Substitutions in an antibody Fv against a DUF3846 protein

The target is a DUF3846 domain-containing protein from Bacillales, possibly one domain of a longer chain. Its binding site spans strands, helices and loops, mixing acidic side chains with hydrophobic ones.

Target sequence: MITVLIKHPHEDVAPIQIKDTDDVTRLVGGDFEVLADDRLDGVSLLVNEDLRGVAANNFPVTTDGFLDWVYGPCVFVKADGTSLTDEDMEKIRKYLASHV

Starting Fv: VH: QVQLVESGGGVVRPGRSLRLSCAASGFTFSKYDMNWVRQAPGKGLEWVAYISHKGYRIYYRDSVKGRFTISRDDSKNTLYLQMNSLRTEDTAVYYCARAIDRFLTPWVGEKPSDVWGLGTTVTVSS VL: DIVMTQSPLSLSVTPGEPASISCRSSQSLLYNSVYILLDWYLQKPGHSPQLLIYLASNRFSGVPDRFSGSGSGTEYTLKISRVEAEDVGVYYCMQRVKFPYTFGQGTKLEIK

Predicted complex (target, then binder):
């Protein structure tokens, strides 16, 4: 079990425990892709790309040098696979509070 | 057995088109990101194009942008490369390559390729 | 584009002796502060490439432990502790930090 953050469109991010990638698939409503935002070091963003253009816009990202959006729910995990610390969660909250 | 088999190569004149196919078997094709990589005669490997497992992320090397189109048909377990406006510098063996199982490195989106086809030869000459 | 430069481009090794191949990148290959997105491939004569090392130092399944990868920043090394006849071929480093993915020029390994 590791502590991660889930972010739904128009909602504050919330902590949740996951055991494995099957839990992530359930949380984002399907098979997921792994992204990173240039502005959020050490954290991976897990998103369901089948929701692109279908589900609500969640927040903007810059990934692989390209401007894009997260659609539908997103799970934030520590890139090394360990639990997010309180410091990590605060960093993610500050990241979400900023606008691009 | 896990296998990728390319086809559709041939000899063509500059300006013509070819469509490469890569038939996948022995694994769940729809779960894997795919690449095309080419190798000119006597030269090294050169990445050409990438398509994510859901098909939403597609990237090309600059020298083929606008001329080549990567696509996938998961119902046929087949990866494609449509090559238009071919040039002599496109002459190469073309490999399709499967990215490793996403769950071997579940928190990293970028994957190396573990399964490669035998290649199909494209020759563009006057 | 990230330029990958290998040295040497060719080497001849007596069986049982070590070999070392260098790969230099034009910029850091560190991704998300955790992962070095540098891989090594071997292309044996007449064959398609096969994955040897991923994430700079992880041996892929089935790769003998005589192969090891190391490095950080912009400098990386593939070592073969005791070269065998089956190790003949061309070795490529590749980065996947940034599109376009790029390979080194290749290092041809031969047996003396």
């Amino acid at each position: 079990m590791i502590t991660v953050l889930i972010k739904h469109p128009h909602e504050d991010v919330a902590p949740i425990q996951i055991k494995d990638t099957d839990d992530v698939t359930r949380l984002v409503g399907g098979d997921f892709e792994v992204l990173a935002d240039d502005r959020l070091d050490g954290v991976s963003l897990l998103v369901n790309e089948d929701l692109r253009g279908v589900a609500a816009n969640n927040f903007p990202v810059t990934t692989d040098g390209f401007l894009d959006w997260v659609y539908g729910p997103c799970v934030f995990v520590k890139a090394d696979g360990t639990s997010l610390t309180d410091e990590d969660m605060e960093k993610i909250r500050k990241y979400l509070a900023s606008h691009v | 057995q896990v296998q990728l088999v390319e086809s559709g190569g041939g000899v063509v004149r500059p300006g013509r088109s070819l469509r490469l196919s890569c038939a996948a078997s022995g694994f769940t094709f729809s779960k894997y990101d795919m690449n095309w990589v080419r190798q000119a005669p006597g030269k090294g490997l050169e990445w050409v194009a990438y398509i994510s497992h859901k098909g939403y992320r597609i990237y090309y090397r600059d020298s083929v942008k606008g001329r080549f189109t990567i696509s996938r048909d998961d119902s046929k377990n087949t990866l494609y490369l449509q090559m238009n406006s071919l040039r002599t510098e496109d002459t190469a063996v073309y490999y399709c390559a499967r990215a490793i199982d996403r769950f071997l490195t579940p928190w990293v989106g970028e994957k190396p390729s573990d399964v490669w086809g035998l290649g199909t030869t494209v020759t563009v000459s006057s | 584009d990230i330029v990958m430069t290998q040295s040497p481009l060719s080497l001849s090794v007596t069986p049982g002796e070590p070999a070392s191949i260098s790969c230099r990148s034009s910029q850091s290959l560190l991704y998300n502060s955790v992962y070095i997105l540098l891989d090594w491939y071997l292309q044996k004569p007449g064959h398609s490439p096969q994955l040897l090392i991923y994430l700079a130092s992880n041996r892929f399944s089935g790769v003998p432990d005589r192969f090891s990868g190391s490095g950080s920043g912009t400098e990386y090394t593939l070592k073969i502790s005791r070269v065998e006849a089956e190790d003949v071929g061309v070795y490529y480093c590749m980065q996947r930090v940034k599109f376009p993915y790029t390979f080194g020029q290749g290092t041809k390994l031969e047996i003396k």

Every structure and binding effect described here is computed, not measured. Numbering is sequential along each chain. Binder residues are marked VH or VL, and unmarked residues belong to the target. Each variant is built on and compared with the template, the best design so far.

When introduced into the starting Fv, VL V34N severely impairs predicted binding. The valine, in CDR-L1, rests against A79 and D80. A polar amide may suit that contact poorly, but the variant cannot be placed reliably on the target, so its contacts are unknown. The template is unchanged.

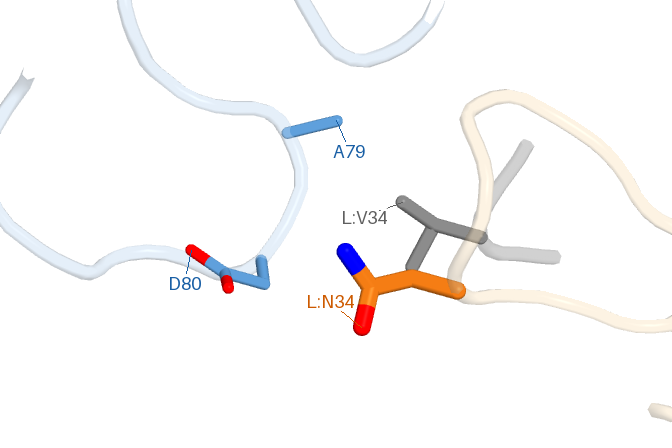
VL V34N beside A79 and D80, with the old side chain gray, the new one orange and target residues blue. These views use one predicted model apiece and draw its polar contacts as dashes; the discussion ignores those that don't recur across predictions.

If you make VH R57Q, VH R102E and VL S33F together, predicted binding goes down sharply. In the template, the arginines form salt bridges with E33 and D31 respectively, and the serine hydrogen-bonds to D41. No dependable pose emerges for the variant. Losing positive charge opposite these acids is a plausible cause, though no single substitution can be blamed. None is kept.

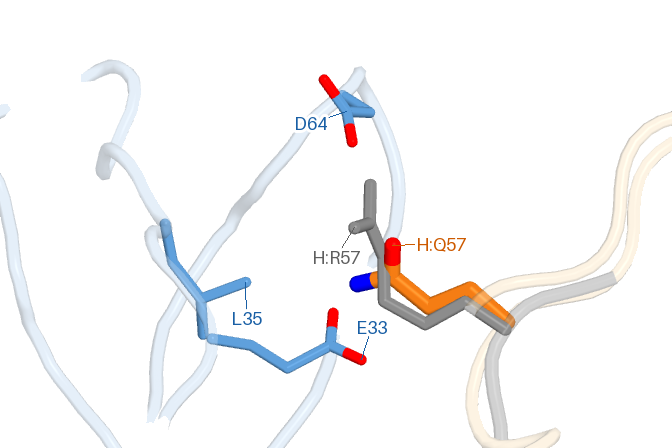
VH R57Q near E33, L35 and D64, with the variant laid onto the template's pose.

For the variant with VH H53K and VL N32Q, predicted affinity rises. In CDR-H2, the lysine keeps the histidine's contact with E33 and adds a salt bridge to D31 and a hydrogen bond to the F32 backbone. In CDR-L1, glutamine preserves the bonds to the G42 and V43 backbone but loses one to S44. The new charge pair may explain the gain, but it is not tested alone. Both substitutions enter the template.

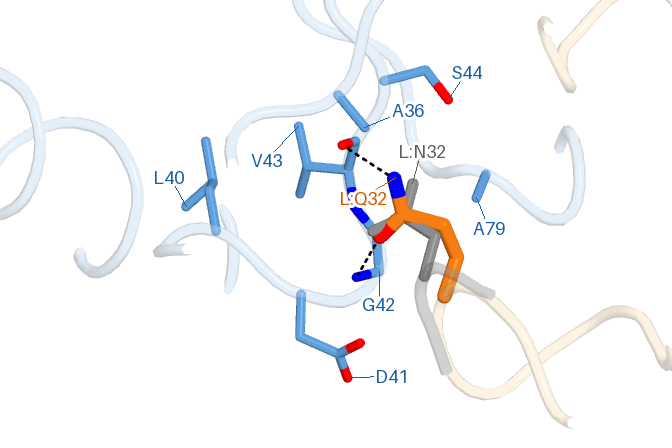
VL N32Q among D41, G42, V43, S44 and A79.

VH R57G may render the binder far less potent, according to the prediction. In this template, the CDR-H2 arginine lies against L35 and bridges to E49 and D68, despite the nearby positive charge of R52. Glycine makes no lasting contact, and VH K53 also loses its bonds to D31 and F32, suggesting that the effect spreads along the loop. The arginine stays.

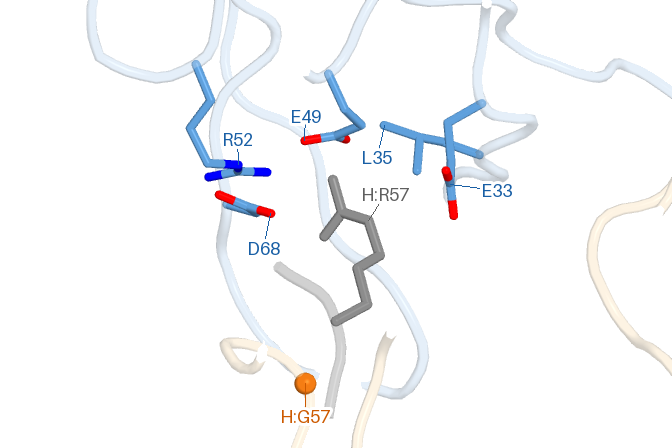
VH R57G with E33, L35, E49, R52 and D68.

Introduced into the binder, VH R102S gives a computed affinity that is roughly conserved. This CDR-H3 arginine pairs with D31 and touches F32, and serine does neither. VH K54 gains contacts with D31 and N48, which may compensate. A salt bridge seen in a model can thus be dispensable. With no clear gain, the template stands.

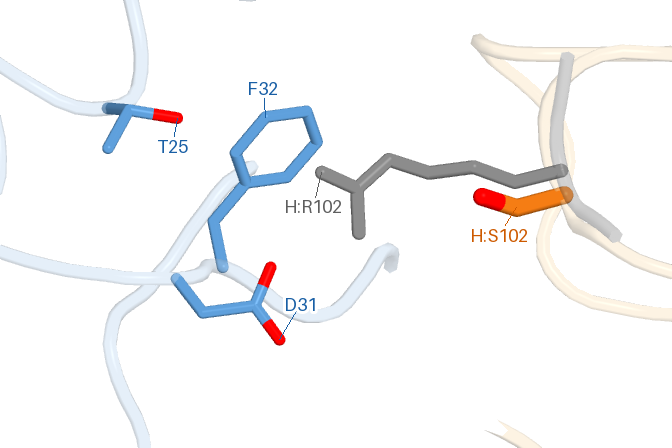
VH R102S near T25, D31 and F32.

When introduced together, VH K54D, VH Y56N and VL Y35I greatly impair modelled binding. In the template, the lysine pairs with D50, VH Y56 leans on E49 and R52, and VL Y35 hydrogen-bonds to the A79 backbone. The variant's placement is too uncertain to read, so repulsion between the new aspartate and D50 is only one candidate explanation. The set is dropped.

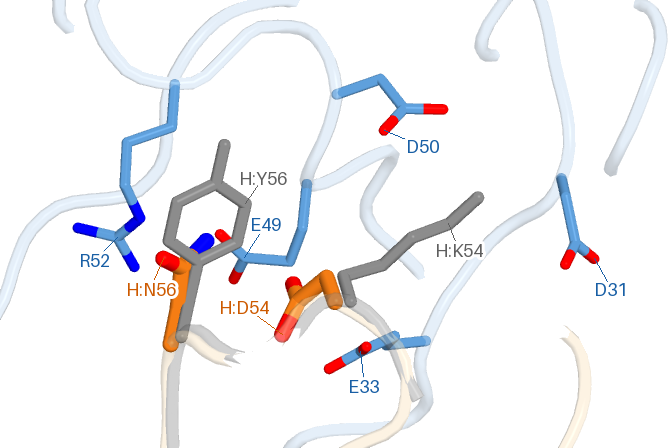
VH K54D and VH Y56N laid onto the template's pose, near D31, E33, E49, D50 and R52.

If you make VH R57N, expected binding drops steeply. Asparagine only grazes E33, L35 and E49, and the salt bridges to E49 and D68 are gone. Polarity alone seems a poor replacement for arginine's reach and charge, and the template remains as it is.

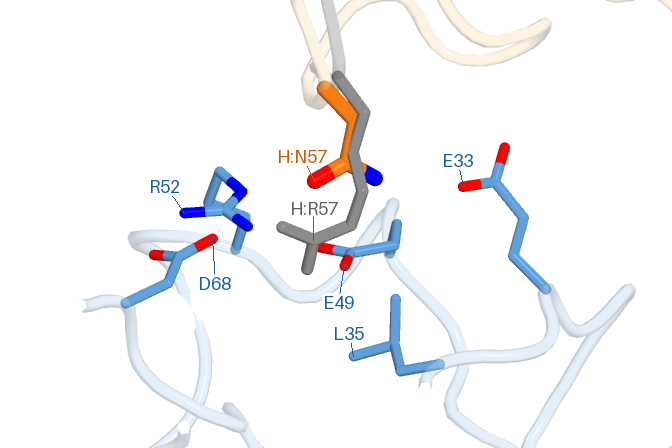
VH R57N with E33, L35, E49, R52 and D68.

For the variant combining VL Q32N, VL S33R and VL Y35R, predicted affinity falls. Asparagine holds the same contacts as glutamine. VL R33 touches D41 and G42, but lacks the serine's hydrogen bond and sits near the positive K91. VL R35 gives up the bond to the A79 backbone. In CDR-H3, VH R102 switches from D31 to D64, and VH W107 loses its bond to S44. Added positive charge apparently does not suit every part of an acidic site. All three are left behind.

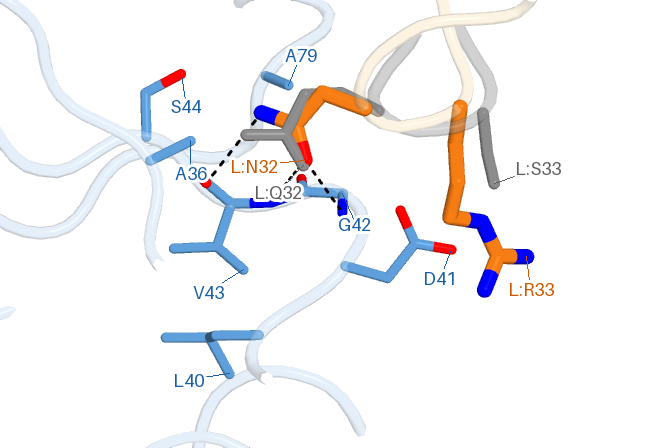
VL Q32N and VL S33R near D41, G42, V43, S44 and A79.

Together, VH D33E, VH K54R and VH V108I are predicted to render the binder more potent. Arginine keeps the lysine's salt bridge to D50 and its backbone hydrogen bond to E33. Neither acid at VH 33, in CDR-H1, makes steady contact, while the CDR-H3 isoleucine brushes S44 and A79 as well as V34. VL Y35 gains contact with D80. These small shifts do not clearly explain the improvement. All three are carried forward.

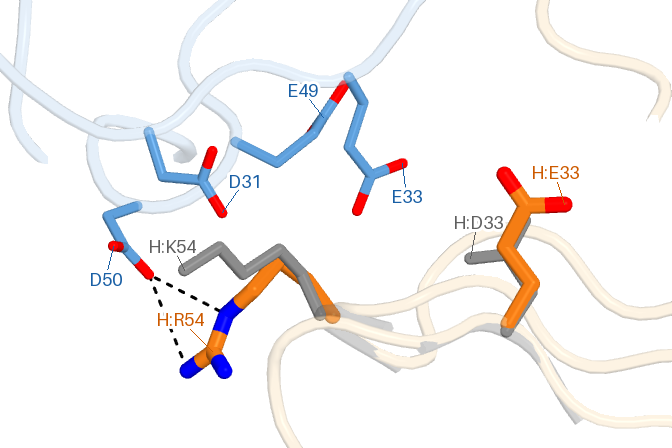
VH K54R and VH D33E with the target's D31, E33, E49 and D50.

Introduced into this new template, VH E110R gives an improved computed affinity. The CDR-H3 glutamate has no stable partner on the target, whereas arginine forms a salt bridge with D64. This substitution is made alone, so the gain belongs to it, probably through that new charge pair. It joins the template.

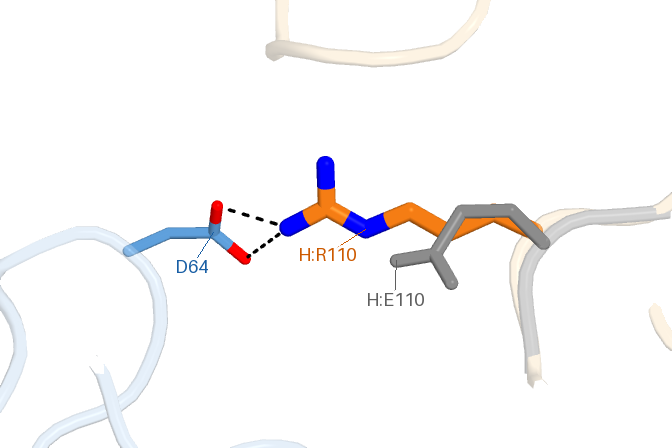
VH E110R beside D64.

When introduced into this binder, VH W107S impairs predicted binding. The CDR-H3 tryptophan covers a largely hydrophobic patch formed by T21, V24, L46, V77 and G81. Serine keeps the backbone hydrogen bond to S44 and adds a bond to the A79 backbone, but leaves the patch, and VL Q32 loses hold of G42. The extra polar bond seems not to repay the lost packing. Tryptophan is retained.

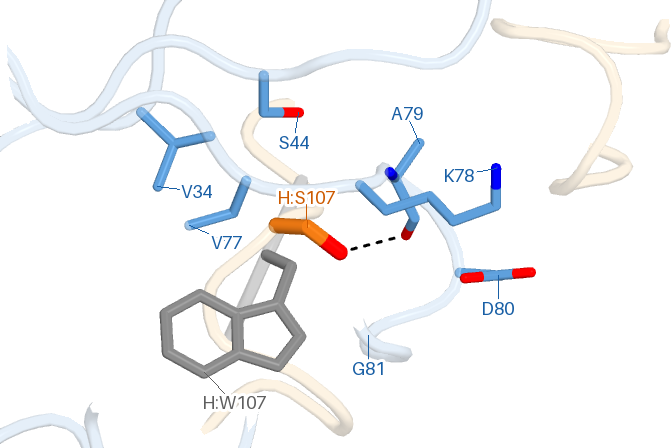
VH W107S with the target's V34, S44, V77, A79 and G81.

If you make VH G109F and VL Y35F, modelled binding goes down. The new CDR-H3 ring settles against the target's V34, which glycine only skims. At VL 35, removing the hydroxyl trades the A79 hydrogen bond and the D80 contact for packing against A79. VH Y59 and VH W107 also lose packing with D64 and G81 respectively. Either substitution could be responsible, and neither is adopted.

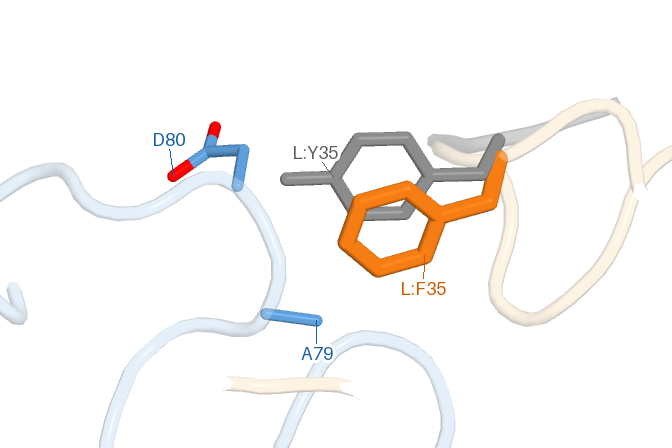
VL Y35F beside A79 and D80.

For the VH R54G variant, expected affinity falls relative to the template. The salt bridge to D50, the backbone bond to E33 and the packing against E33 and E49 all disappear. VH E33 also ends up close to the target's E33, a like charge. A long basic side chain appears to suit this acidic cluster, and arginine remains.

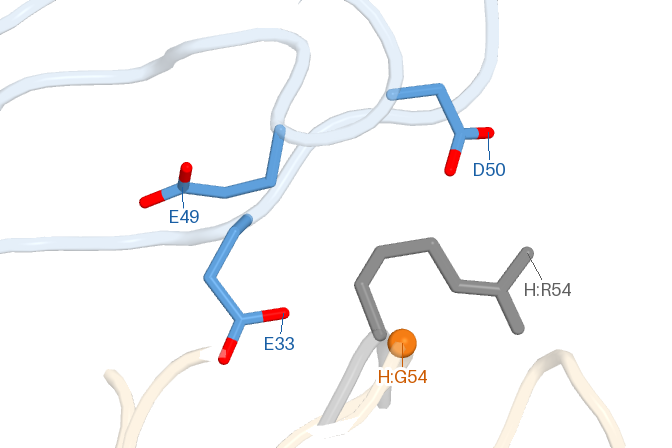
VH R54G with the target's E33, E49 and D50.

VH R57T with VL S33K may render the binder less potent, by the prediction. Threonine keeps none of the arginine's contacts with L35, E49 and D68. Lysine touches D41 without the serine's hydrogen bond and approaches K91, much as arginine does at that position. Both changes could contribute, and the pair is discarded.

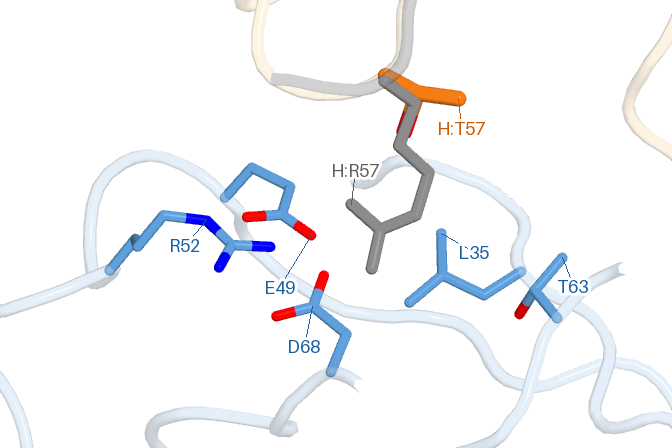
VH R57T near L35, E49, R52, T63 and D68.

Introduced into the binder, VH Y56A leaves predicted affinity about the same. Alanine still touches E49 and R52, which suggests that the aromatic ring adds little at this CDR-H2 position. The template keeps its tyrosine.

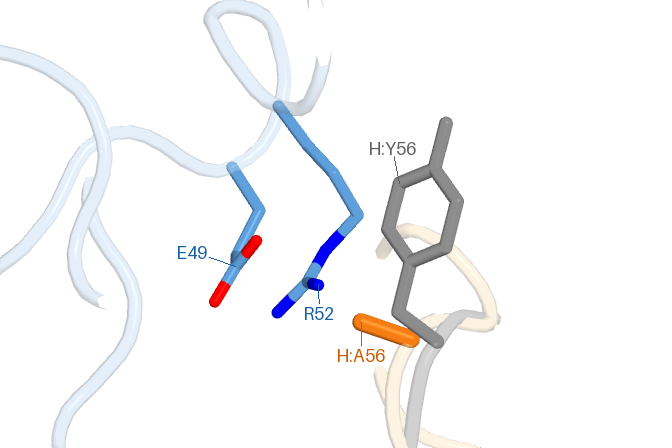
VH Y56A beside E49 and R52.

When introduced together, VH Y59H and VH W107F have essentially no effect on computed binding. In CDR-H2, histidine stays against D64 and F66, though without the tyrosine's hydrogen bond to D64. Phenylalanine keeps the tryptophan's contacts except for V24, so a smaller aromatic ring appears able to cover the patch. Neither substitution is carried forward.

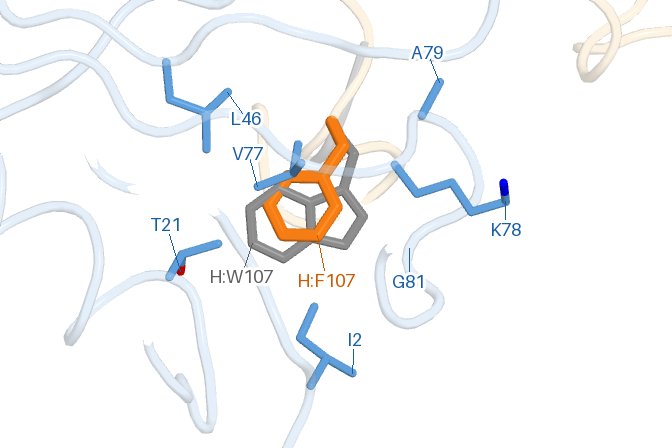
VH W107F among T21, L46, V77, A79 and G81.

The best design overall is the template carrying VH D33E, VH H53K, VH K54R, VH V108I, VH E110R and VL N32Q. It is predicted to bind far better than the starting Fv, and its interface is modelled with confidence.

Final Fv: VH: QVQLVESGGGVVRPGRSLRLSCAASGFTFSKYEMNWVRQAPGKGLEWVAYISKRGYRIYYRDSVKGRFTISRDDSKNTLYLQMNSLRTEDTAVYYCARAIDRFLTPWIGRKPSDVWGLGTTVTVSS VL: DIVMTQSPLSLSVTPGEPASISCRSSQSLLYQSVYILLDWYLQKPGHSPQLLIYLASNRFSGVPDRFSGSGSGTEYTLKISRVEAEDVGVYYCMQRVKFPYTFGQGTKLEIK

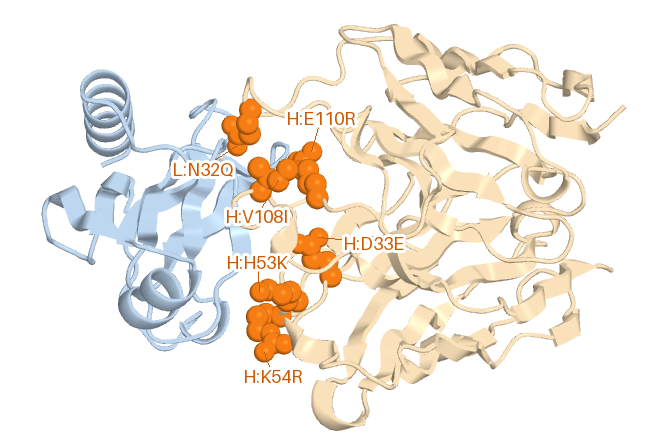
The whole final complex, with the target pale blue, the binder pale orange and side chains that differ from the start as orange spheres.

Against this target, the predictions favor long, positively charged VH side chains that reach particular acids: VH K53 to D31, VH R54 to D50, VH R57 to E49 and D68, and VH R110 to D64. They also favor an aromatic ring at VH 107, over L46 and V77. In CDR-L1 they lean toward neutral residues, with VL V34 for packing and VL Q32, VL S33 and VL Y35 for hydrogen bonds, although those last three are only changed in combinations. VH 56 and VH 102 tolerate smaller side chains.

The predictions disfavor short, uncharged residues at VH 57, glycine at VH 54, serine at VH 107 and asparagine at VL 34. With less certainty, they also argue against an acid at VH 54 and a basic residue at VL 33, close to the target's K91.